# Fitting a minibinder to a Clostridiales pyridoxamine 5'-phosphate oxidase family protein

This site poses a problem of mixed chemistry. Its strands and helices expose aromatic and aliphatic side chains, while the neighbouring loops offer charges and backbone groups. A binder has to cover the oily surfaces without stranding polar atoms away from water. The target is a pyridoxamine 5'-phosphate oxidase family protein from a Clostridiales bacterium, and the binder is an 84-residue helical miniprotein. All structures and changes in binding here are computed, not measured.

Target sequence: MSKIMKPDELRRHIKNFLSGNRFGSLGTCMNNMPRSSPVQYFLGQDLEIYILSAGGTKFQYIQHNPNVCLLVNTEYTNYTRIEGVQVFGRAVTSEEEPRLLHEAMEFCPDCHTIESLKDTIKVIKIIPEEIIYLNSRETGDRTKQVLTKEHITRQKTQFDRELVFQ

Starting binder: MSLFEALEENIDEEGFEIYKELVKYLRENAPDVAKSMFGDDDDDDDDDDERKRKLRLLIMLLFIFMDDFDDLKLIVIRKLKKLQ

Structure prediction before any mutation:
């Protein structure tokens, strides 16, 4: 019946969806030129997102413009039965913040498997600022729901969250 | 990204033989990396769950070393031709 979730419920649905998927399309932009890159990601704390990569053009784009968007969606043959998340945020890389590699390894699935590649691997961390959620699978309702920055981090009881500023 | 998702969801013997040949290539040319990522085990006895795990690891490596699909396609094509 209700199509609009409270922030805590919306955050939980977003976290469950992102945790249940591994692949997305990363949008970057430099000098008004967009780029869309396929990526594999994993979650950290507070819906932060990590991407491991040996390098490439997306690092140059992020260095010039840290604003990014990660699209994660299900494949459907029926346009009206989709589920997806758009994560808008700012990206930081291990080229500027070397400690991010160690940080990402604490969240990486199978991190022991890639330890021998530590000197080669770089990290992109996305700090989300706004997350848009769409789930039309059950009702066909394509209303987008937005989780704003103040509800992304420190998701405790509503009372606790009202007492704490980001 | 349909290629990578197809490999994981639809394991067939031909696709898995290509995977095993790529892993064999890594074991011969970068043994420390191959041992860390895939171990020393014989892949011929793998069940479906082990095959899926190994495909996930291969896909993770492809994304780590991939900047754009076009560059990676050239690398994969060269390896496949060299193995034939």
């Amino acid at each position: 019946m209700s199509k609009i979730m409270k922030p805590d419920e919306l955050r939980r649905h977003i976290k469950n969806f992102l945790s249940g998927n591994r692949f997305g399309s990363l949008g970057t932009c430099m000098n008004n030129m967009p780029r869309s890159s396929p990526v594999q990601y994993f979650l950290g704390q507070d819906l932060e997102i990590y991407i491991l990569s040996a390098g490439g053009t997306k690092f140059q784009y992020i260095q010039h413009n840290p604003n990014v968007c990660l699209l994660v969606n299900t494949e459907y043959t029926n346009y009206t039965r989709i589920e997806g998340v758009q994560v808008f945020g700012r990206a930081v890389t291990s080229e500027e913040e070397p400690r991010l590699l160690h940080e990402a390894m604490e969240f990486c699935p199978d991190c022991h498997t890639i330890e021998s590649l530590k000197d080669t691997i770089k990290v992109i961390k996305i700090i989300p600022e706004e997350i848009i959620y769409l789930n039309s699978r059950e009702t066909g309702d394509r209303t987008k729901q937005v989780l704003t920055k103040e509800h992304i981090t420190r998701q405790k009881t509503q009372f606790d969250r009202e007492l704490v500023f980001q | 990204m349909s290629l990578f998702e197809a490999l994981e969801e639809n394991i067939d013997e031909e696709g898995f033989e290509i995977y095993k040949e790529l892993v064999k290539y890594l074991r011969e040319n970068a043994p420390d990396v191959a041992k860390s990522m895939f171990g020393d085990d014989d892949d011929d006895d793998d069940d479906d769950d082990e095959r899926k795990r190994k495909l996930r690891l291969l896909i993770m490596l492809l994304f780590i070393f991939m900047d754009d699909f076009d560059d990676l396609k050239l690398i994969v094509i060269r390896k496949l031709k060299k193995l034939q």

Every substitution is in the binder. Each mutant is made from, and compared with, the working design, meaning the best so far.

## Leucine 22 to isoleucine and phenylalanine 65 to tyrosine

Against the starting sequence, these substitutions are predicted to give a better binder, which becomes the working design. On helix 4, Tyr65 keeps the old ring's packing against target Ala54 and Leu117 and adds a hydrogen bond to Thr120. Position 22 has no steady target contact. The new hydroxyl is a plausible cause, but the whole binder also shifts, bringing its Asp70 and Leu74 onto target Pro38.

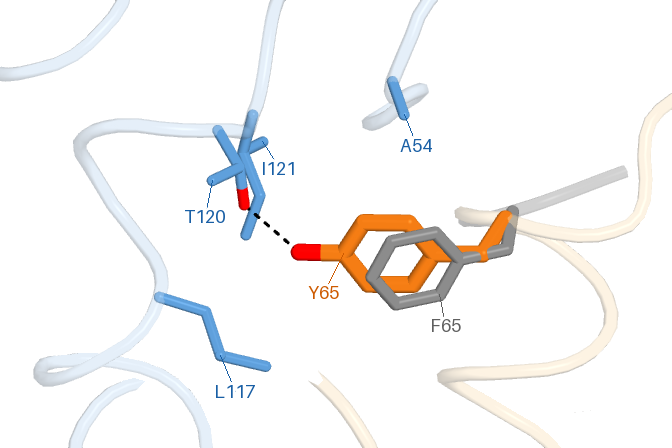
Phenylalanine 65 to tyrosine beside target Ala54, Leu117 and Thr120, with the old side chain gray, the new one orange and the target blue. In every panel, a dashed line is a polar contact in that particular model; the description keeps to bonds found in a majority of the models.

## Serine 2 to aspartate and phenylalanine 69 to alanine

This mutant should bind more avidly than the working design, and replaces it. Both positions lie in loops and previously lacked steady target contacts. Asp2 now brushes target Gly20 and Arg22, while Ala69 stays clear. An acid near arginine may help, though such light contact explains little.

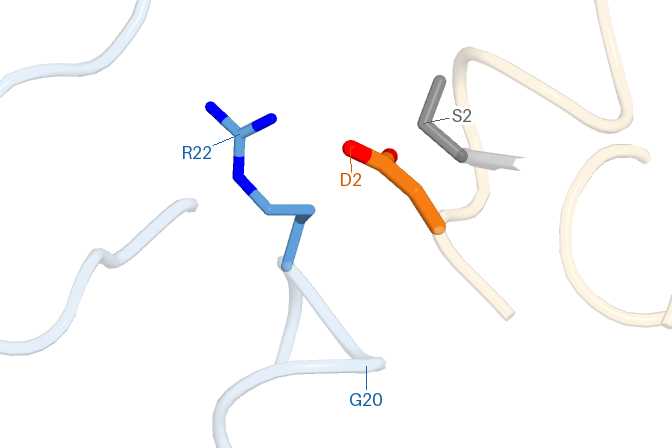
Serine 2 to aspartate beside target Gly20 and Arg22.

## Phenylalanine 4 to tyrosine and arginine 56 to glutamate

Predicted binding strength seems lower than for the working design, so the pair is dropped. On helix 1, Tyr4 loses the packing Phe4 had against target Arg22. On helix 4, Arg56 sits between opposite charges, forming a salt bridge with target Asp110 while close to Arg22. Glutamate bridges to Arg22 but faces Asp110, trading one repulsion for another. Either substitution could be responsible.

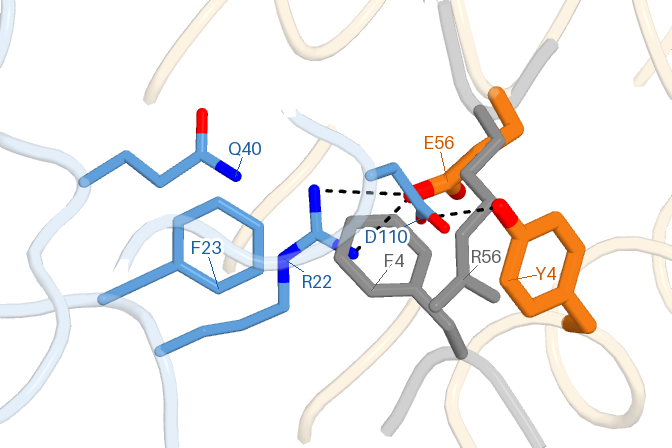
Arginine 56 to glutamate and phenylalanine 4 to tyrosine near target Arg22, Phe23 and Asp110.

## Leucine 57 to asparagine and isoleucine 64 to serine

Introduced together, these are a large predicted setback and are discarded. The mutant cannot be placed reliably on the target. Both positions belong to helix 4, where Leu57 only grazes target Thr113 and Ile114, but Ile64 nestles against Leu52, Ser53 and Ile121. A small polar serine would cover that largely oily patch poorly, making it the likelier cause.

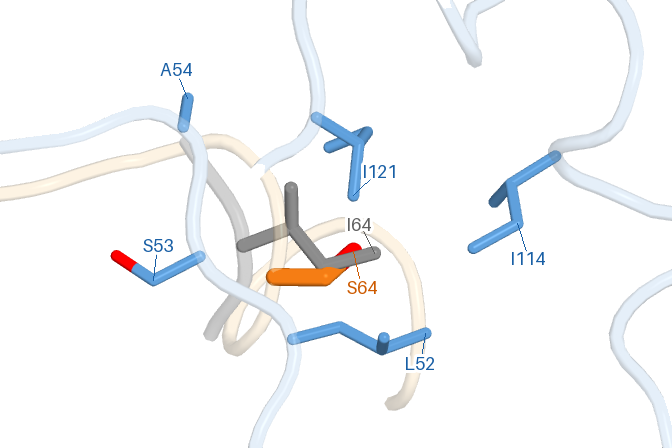
Isoleucine 64 to serine among target Leu52, Ser53, Ala54 and Ile121.

## Phenylalanine 63 to valine and tyrosine 65 to phenylalanine

For binding, this pair is predicted to be very harmful and is rejected. No dependable bound arrangement emerges. Phe63, on helix 4, lies across target Phe23, Pro38, Val39 and Gln40, a span valine is probably too short to cover. Phe65 lacks the hydroxyl that bonds to target Thr120, but the starting binder had it too, so suspicion falls mainly on position 63.

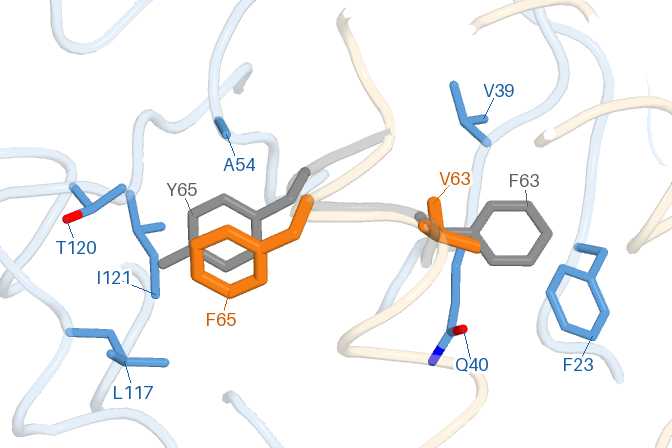
Phenylalanine 63 to valine and tyrosine 65 to phenylalanine near target Phe23, Gln40, Leu117 and Thr120.

## Isoleucine 59 to leucine and phenylalanine 63 to leucine

Against the working design, this mutant is predicted to be a far poorer binder and is set aside. Its position on the target is again uncertain. Both original residues touch target Phe23 from helix 4. The leucines preserve oiliness but change shape, which suggests that hydrophobicity alone is not enough here.

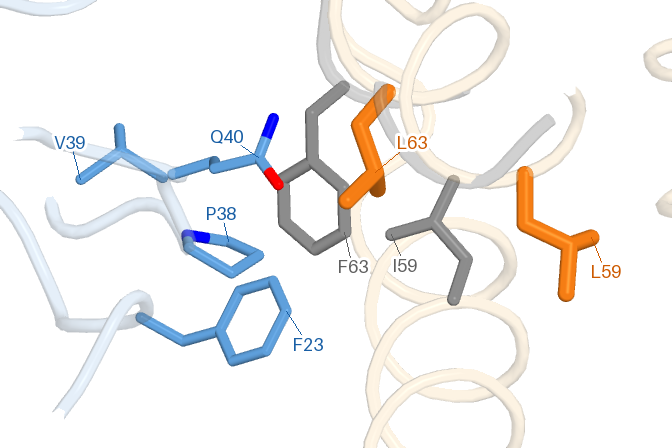
Phenylalanine 63 to leucine and isoleucine 59 to leucine beside target Phe23, Pro38, Val39 and Gln40.

## Leucine 3 to glutamine and leucine 58 to alanine

This mutant should bind more avidly and becomes the working design. On helix 1, Gln3 keeps leucine's contact with target Phe23, reaches Asn21 and hydrogen-bonds to the backbone of Arg22. Glutamine plausibly suits this boundary because its carbon stem can pack while its amide pairs with the loop. Position 58 has no steady target contact, though an indirect effect remains possible.

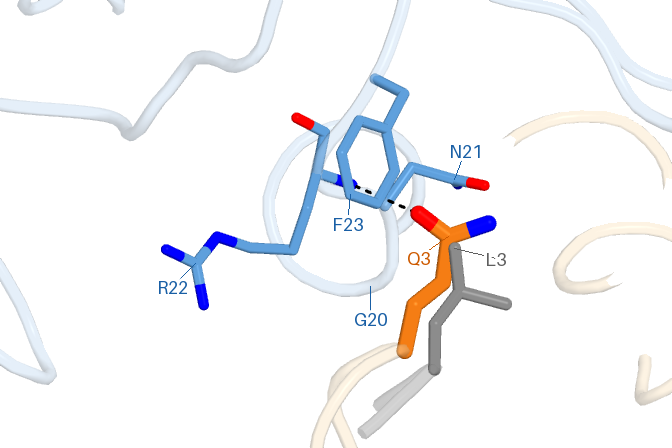
Leucine 3 to glutamine beside target Asn21, Arg22 and Phe23.

## Aspartate 67 to glutamate and lysine 81 to leucine

Predicted binding strength seems about level, and the working design stays. At loop position 67, the longer acid remains against target Gly56 and Thr57, adds a hydrogen bond to the latter, and switches its salt bridge from Lys58 to Arg35. On helix 5, Leu81 loses lysine's hydrogen bond to the backbone of target Asn73 and packs against Thr74 and Glu75. These exchanges may cancel out.

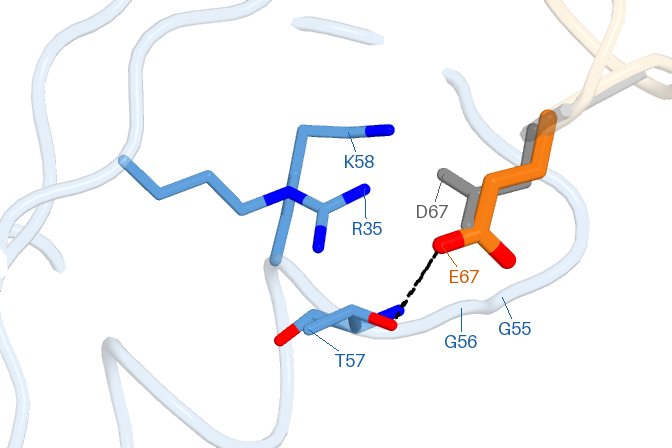
Aspartate 67 to glutamate among target Arg35, Gly56, Thr57 and Lys58.

## Phenylalanine 63 to glutamine and lysine 73 to arginine

Introduced into this binder, the pair is a major predicted setback and is dropped. Gln63 still touches target Phe23 and Gln40 but no longer Pro38 or Val39. Helix 5 loosens too: Arg73, Asp70 and Leu74 lose contact with target Pro38, and Ile77 with Phe23. Salt bridges gained elsewhere apparently cannot make up for the lost packing.

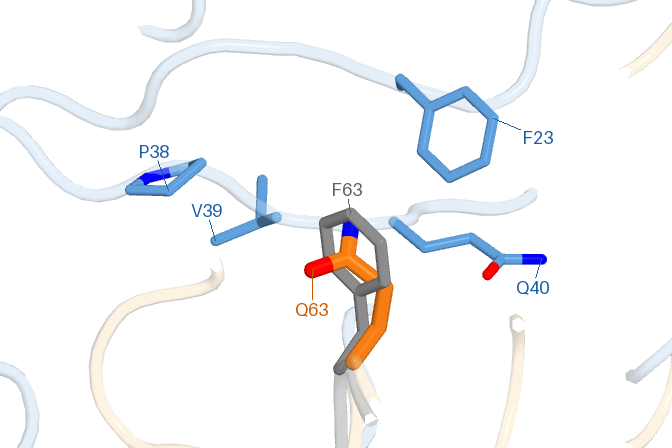
Phenylalanine 63 to glutamine beside target Phe23, Pro38, Val39 and Gln40.

## Phenylalanine 63 to methionine and isoleucine 64 to valine

For binding, these substitutions are predicted to be harmful, and neither is kept. Met63 retains most of the ring's partners but misses target Pro38. Val64, a carbon shorter than isoleucine, keeps the backbone hydrogen bond to target Ala54 but falls short of Ile121. Each seems to leave its patch underfilled.

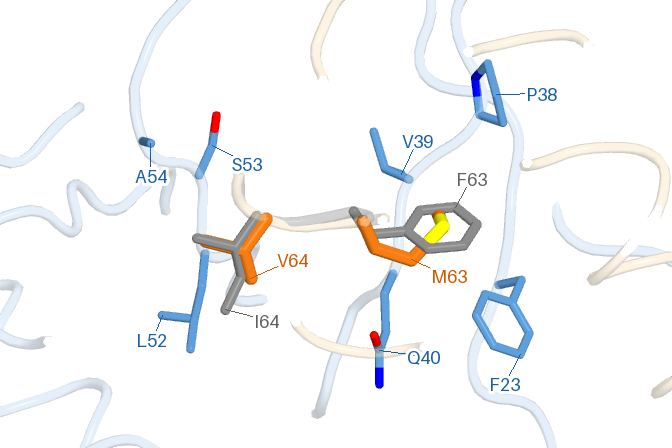
Phenylalanine 63 to methionine and isoleucine 64 to valine near target Phe23, Pro38, Leu52 and Ala54.

## Phenylalanine 4 to methionine and methionine 60 to threonine

Against the working design, this pair is predicted to give a better binder and is carried forward. Met4 packs against target Arg22 and Phe23 as the ring did. On helix 4, Thr60 only skims target Asp110 and Ile114, where methionine packed. Meanwhile, binder Gln3 gains a hydrogen bond to target Asn21, and Leu57 settles on Thr113. Less bulk may let neighbours seat better, although the contacts do not settle the cause.

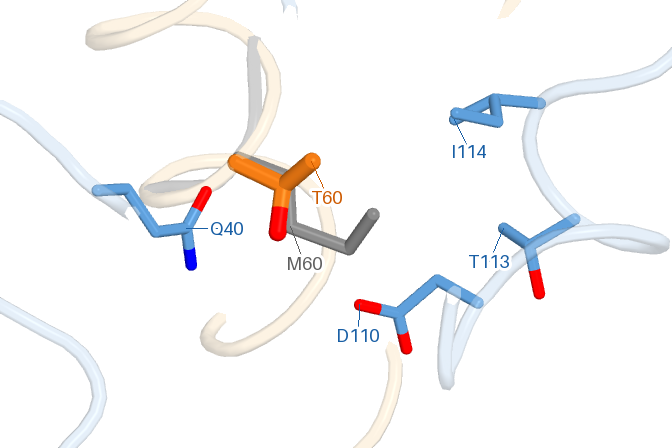
Methionine 60 to threonine near target Gln40, Asp110, Thr113 and Ile114.

## Aspartate 70 to glutamine and glutamine 84 to leucine

This mutant should bind less avidly than the working design, which stays. Gln70, on helix 5, keeps the contact with target Pro38 and adds Ser37. At the binder's C-terminus, Gln84 hydrogen-bonds to target Asn21, whereas leucine has no polar side-chain group and makes only glancing contacts. That lost bond may be the cost.

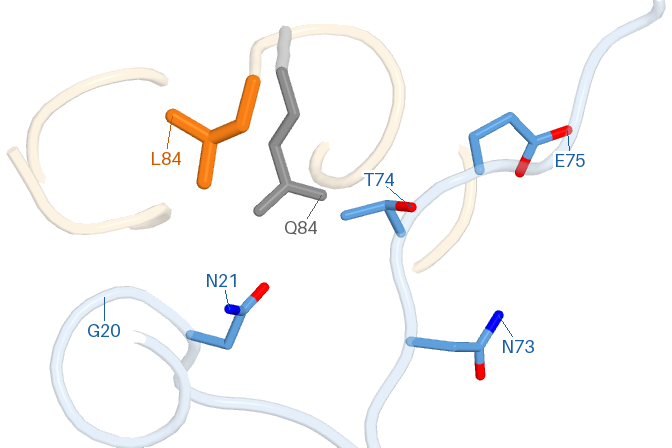
Glutamine 84 to leucine near target Gly20, Asn21 and Thr74.

## Arginine 56 to lysine and leucine 74 to tryptophan

Predicted binding strength seems essentially level, so the pair is not adopted. Lys56 preserves the salt bridge to target Asp110, shedding both arginine's packing there and its close approach to Arg22. Trp74 rests on target Pro38 as leucine does. Either positive side chain appears to serve at 56, and the larger ring finds no new partner.

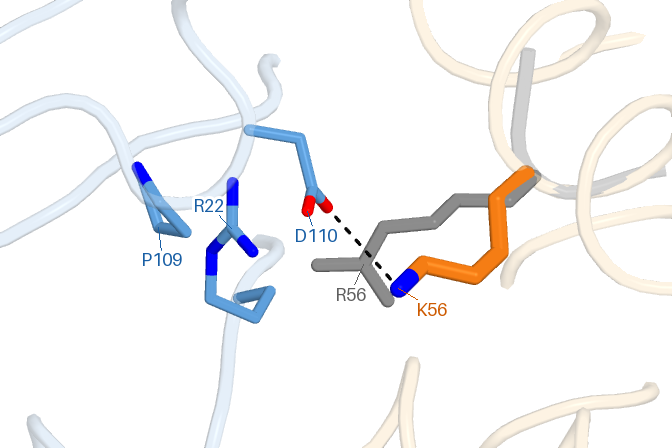
Arginine 56 to lysine near target Arg22, Pro109 and Asp110.

## Glutamine 3 to serine and glutamine 84 to glutamate

Together, these are a predicted setback and are discarded. Ser3 keeps a backbone hydrogen bond to target Gly20 but loses glutamine's bonds to Asn21 and the Arg22 backbone. Glu84 also gives up target Asn21, instead touching Thr74 and forming a salt bridge with Arg137. The new charge pair seems a poor exchange for hydrogen bonds to this loop.

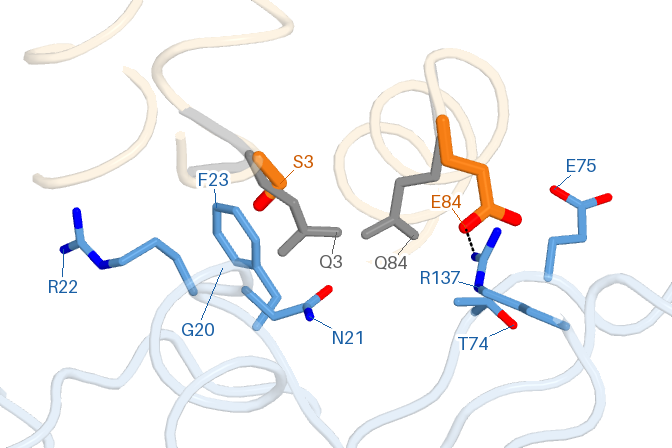
Glutamine 84 to glutamate and glutamine 3 to serine near target Asn21, Arg22, Thr74 and Arg137.

## Aspartate 71 to glutamate and leucine 80 to alanine

For binding, this helix 5 pair is predicted to be beneficial and joins the working design. Position 71 makes no steady target contact. Ala80 still touches target Phe23, and binder Gln3, Leu7 and Val76 now pack on that ring too. Trimming one side chain may allow helices 1 and 5 to close around it.

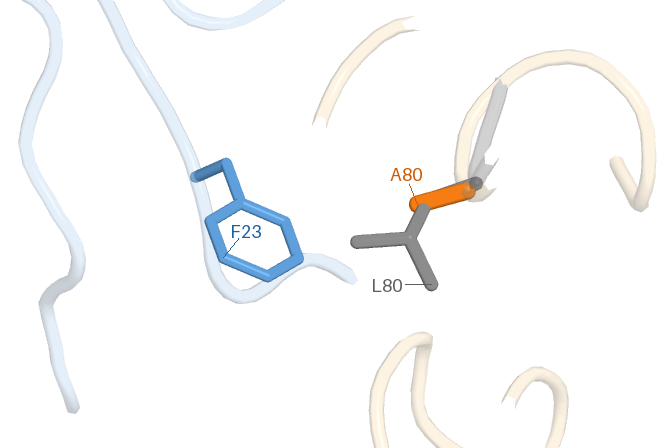
Leucine 80 to alanine beside target Phe23.

## Arginine 51 to lysine and leucine 74 to methionine

Against the working design, these substitutions are predicted to leave binding about unchanged and are not kept. Position 51, on helix 4, stays clear of the target. Met74 packs on target Pro38 like leucine and tryptophan, suggesting that this contact accepts varied hydrophobic shapes.

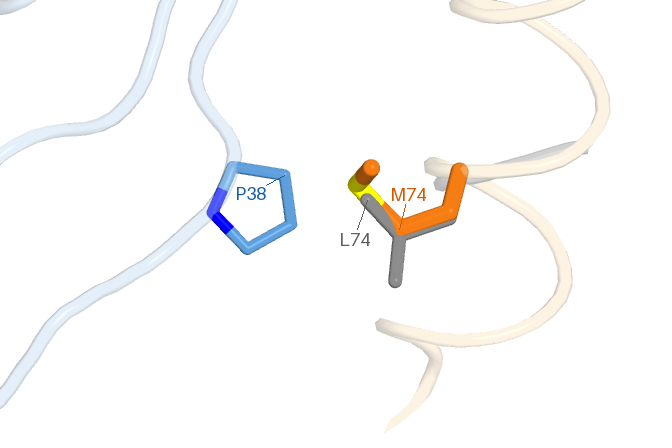
Leucine 74 to methionine beside target Pro38.

## Aspartate 2 to glutamate and isoleucine 64 to leucine

This mutant should bind less avidly and is rejected. Glu2 gains a salt bridge to target Arg22 but leaves Gly20. Leu64 retains target Leu52, Ile121 and the backbone bond to Ala54, yet loses Ser53, while binder Met37 slips off target Leu117. Leucine has isoleucine's size with a different branch point, so shape may matter here.

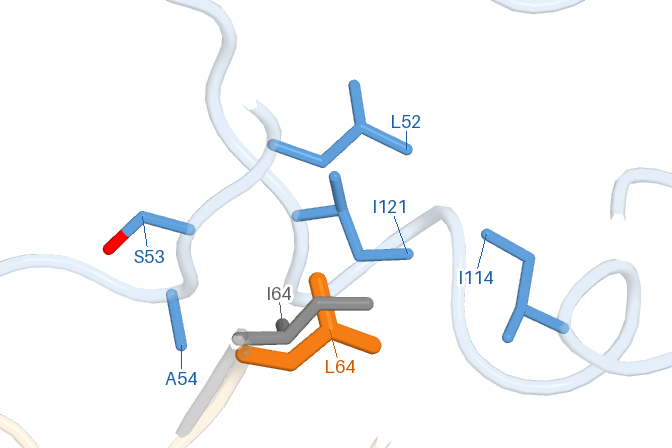
Isoleucine 64 to leucine among target Leu52, Ser53, Ala54 and Ile121.

## Leucine 7 to isoleucine and phenylalanine 63 to methionine

Predicted binding strength seems far lower, and the working design stands. Met63 again misses target Pro38. On helix 1, Ile7 only grazes target Phe23, where leucine packed, and binder Val76 loses that ring as well. The drop exceeds that of the earlier Met63 mutant, perhaps because both patches are disturbed, though the backgrounds also differ.

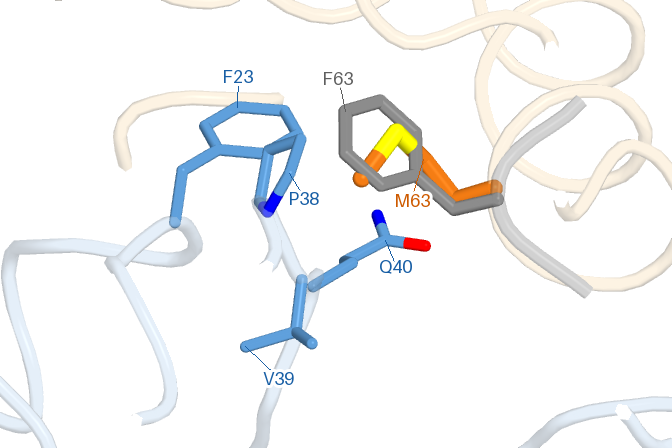
Phenylalanine 63 to methionine beside target Phe23, Pro38, Val39 and Gln40.

## What this target wants from a binder

The best design overall is the mutant that introduced Glu71 and Ala80. It also carries Asp2, Gln3, Met4, Ile22, Ala58, Thr60, Tyr65 and Ala69. It is predicted to bind far better than the starting sequence, with a confidently modelled interface.

Final binder: MDQMEALEENIDEEGFEIYKEIVKYLRENAPDVAKSMFGDDDDDDDDDDERKRKLRLAITLLFIYMDDADELKLIVIRKAKKLQ

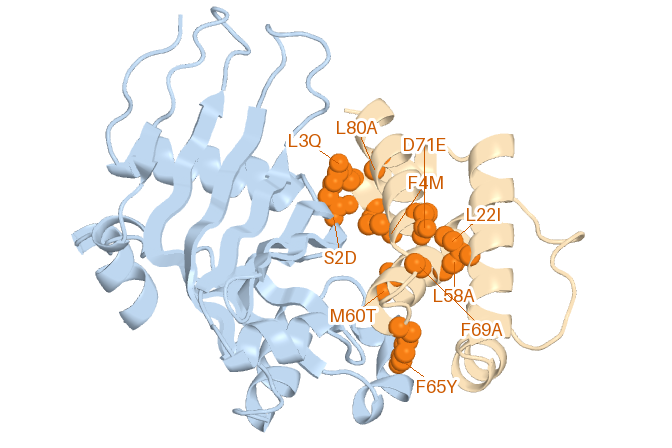
The final complex, with the target pale blue, the binder pale orange and side chains that differ from the start as orange spheres.

Because substitutions came in pairs, preferences at single positions are inferences. The predictions favor a closely fitted core on binder helix 4: the aromatic Phe63 across target Phe23 and Pro38 through Gln40, the branched Ile64 against Leu52, Ser53 and Ile121, and Tyr65 offering its hydroxyl to Thr120. They also favor enclosing target Phe23 with binder Met4, Leu7, Ile59, Val76 and Ile77, alongside a small residue at 80.

At the rim, they favor glutamines at binder positions 3 and 84 for hydrogen bonds to target Asn21, and a positive side chain at 56 facing Asp110. Binder position 74 tolerates several hydrophobic residues, and 67 appears to accept either acid.

The predictions argue against removing the ring at 63, shrinking or reshaping Ile64, and giving up close packing or the hydrogen bonds to target Asn21 for an extra salt bridge.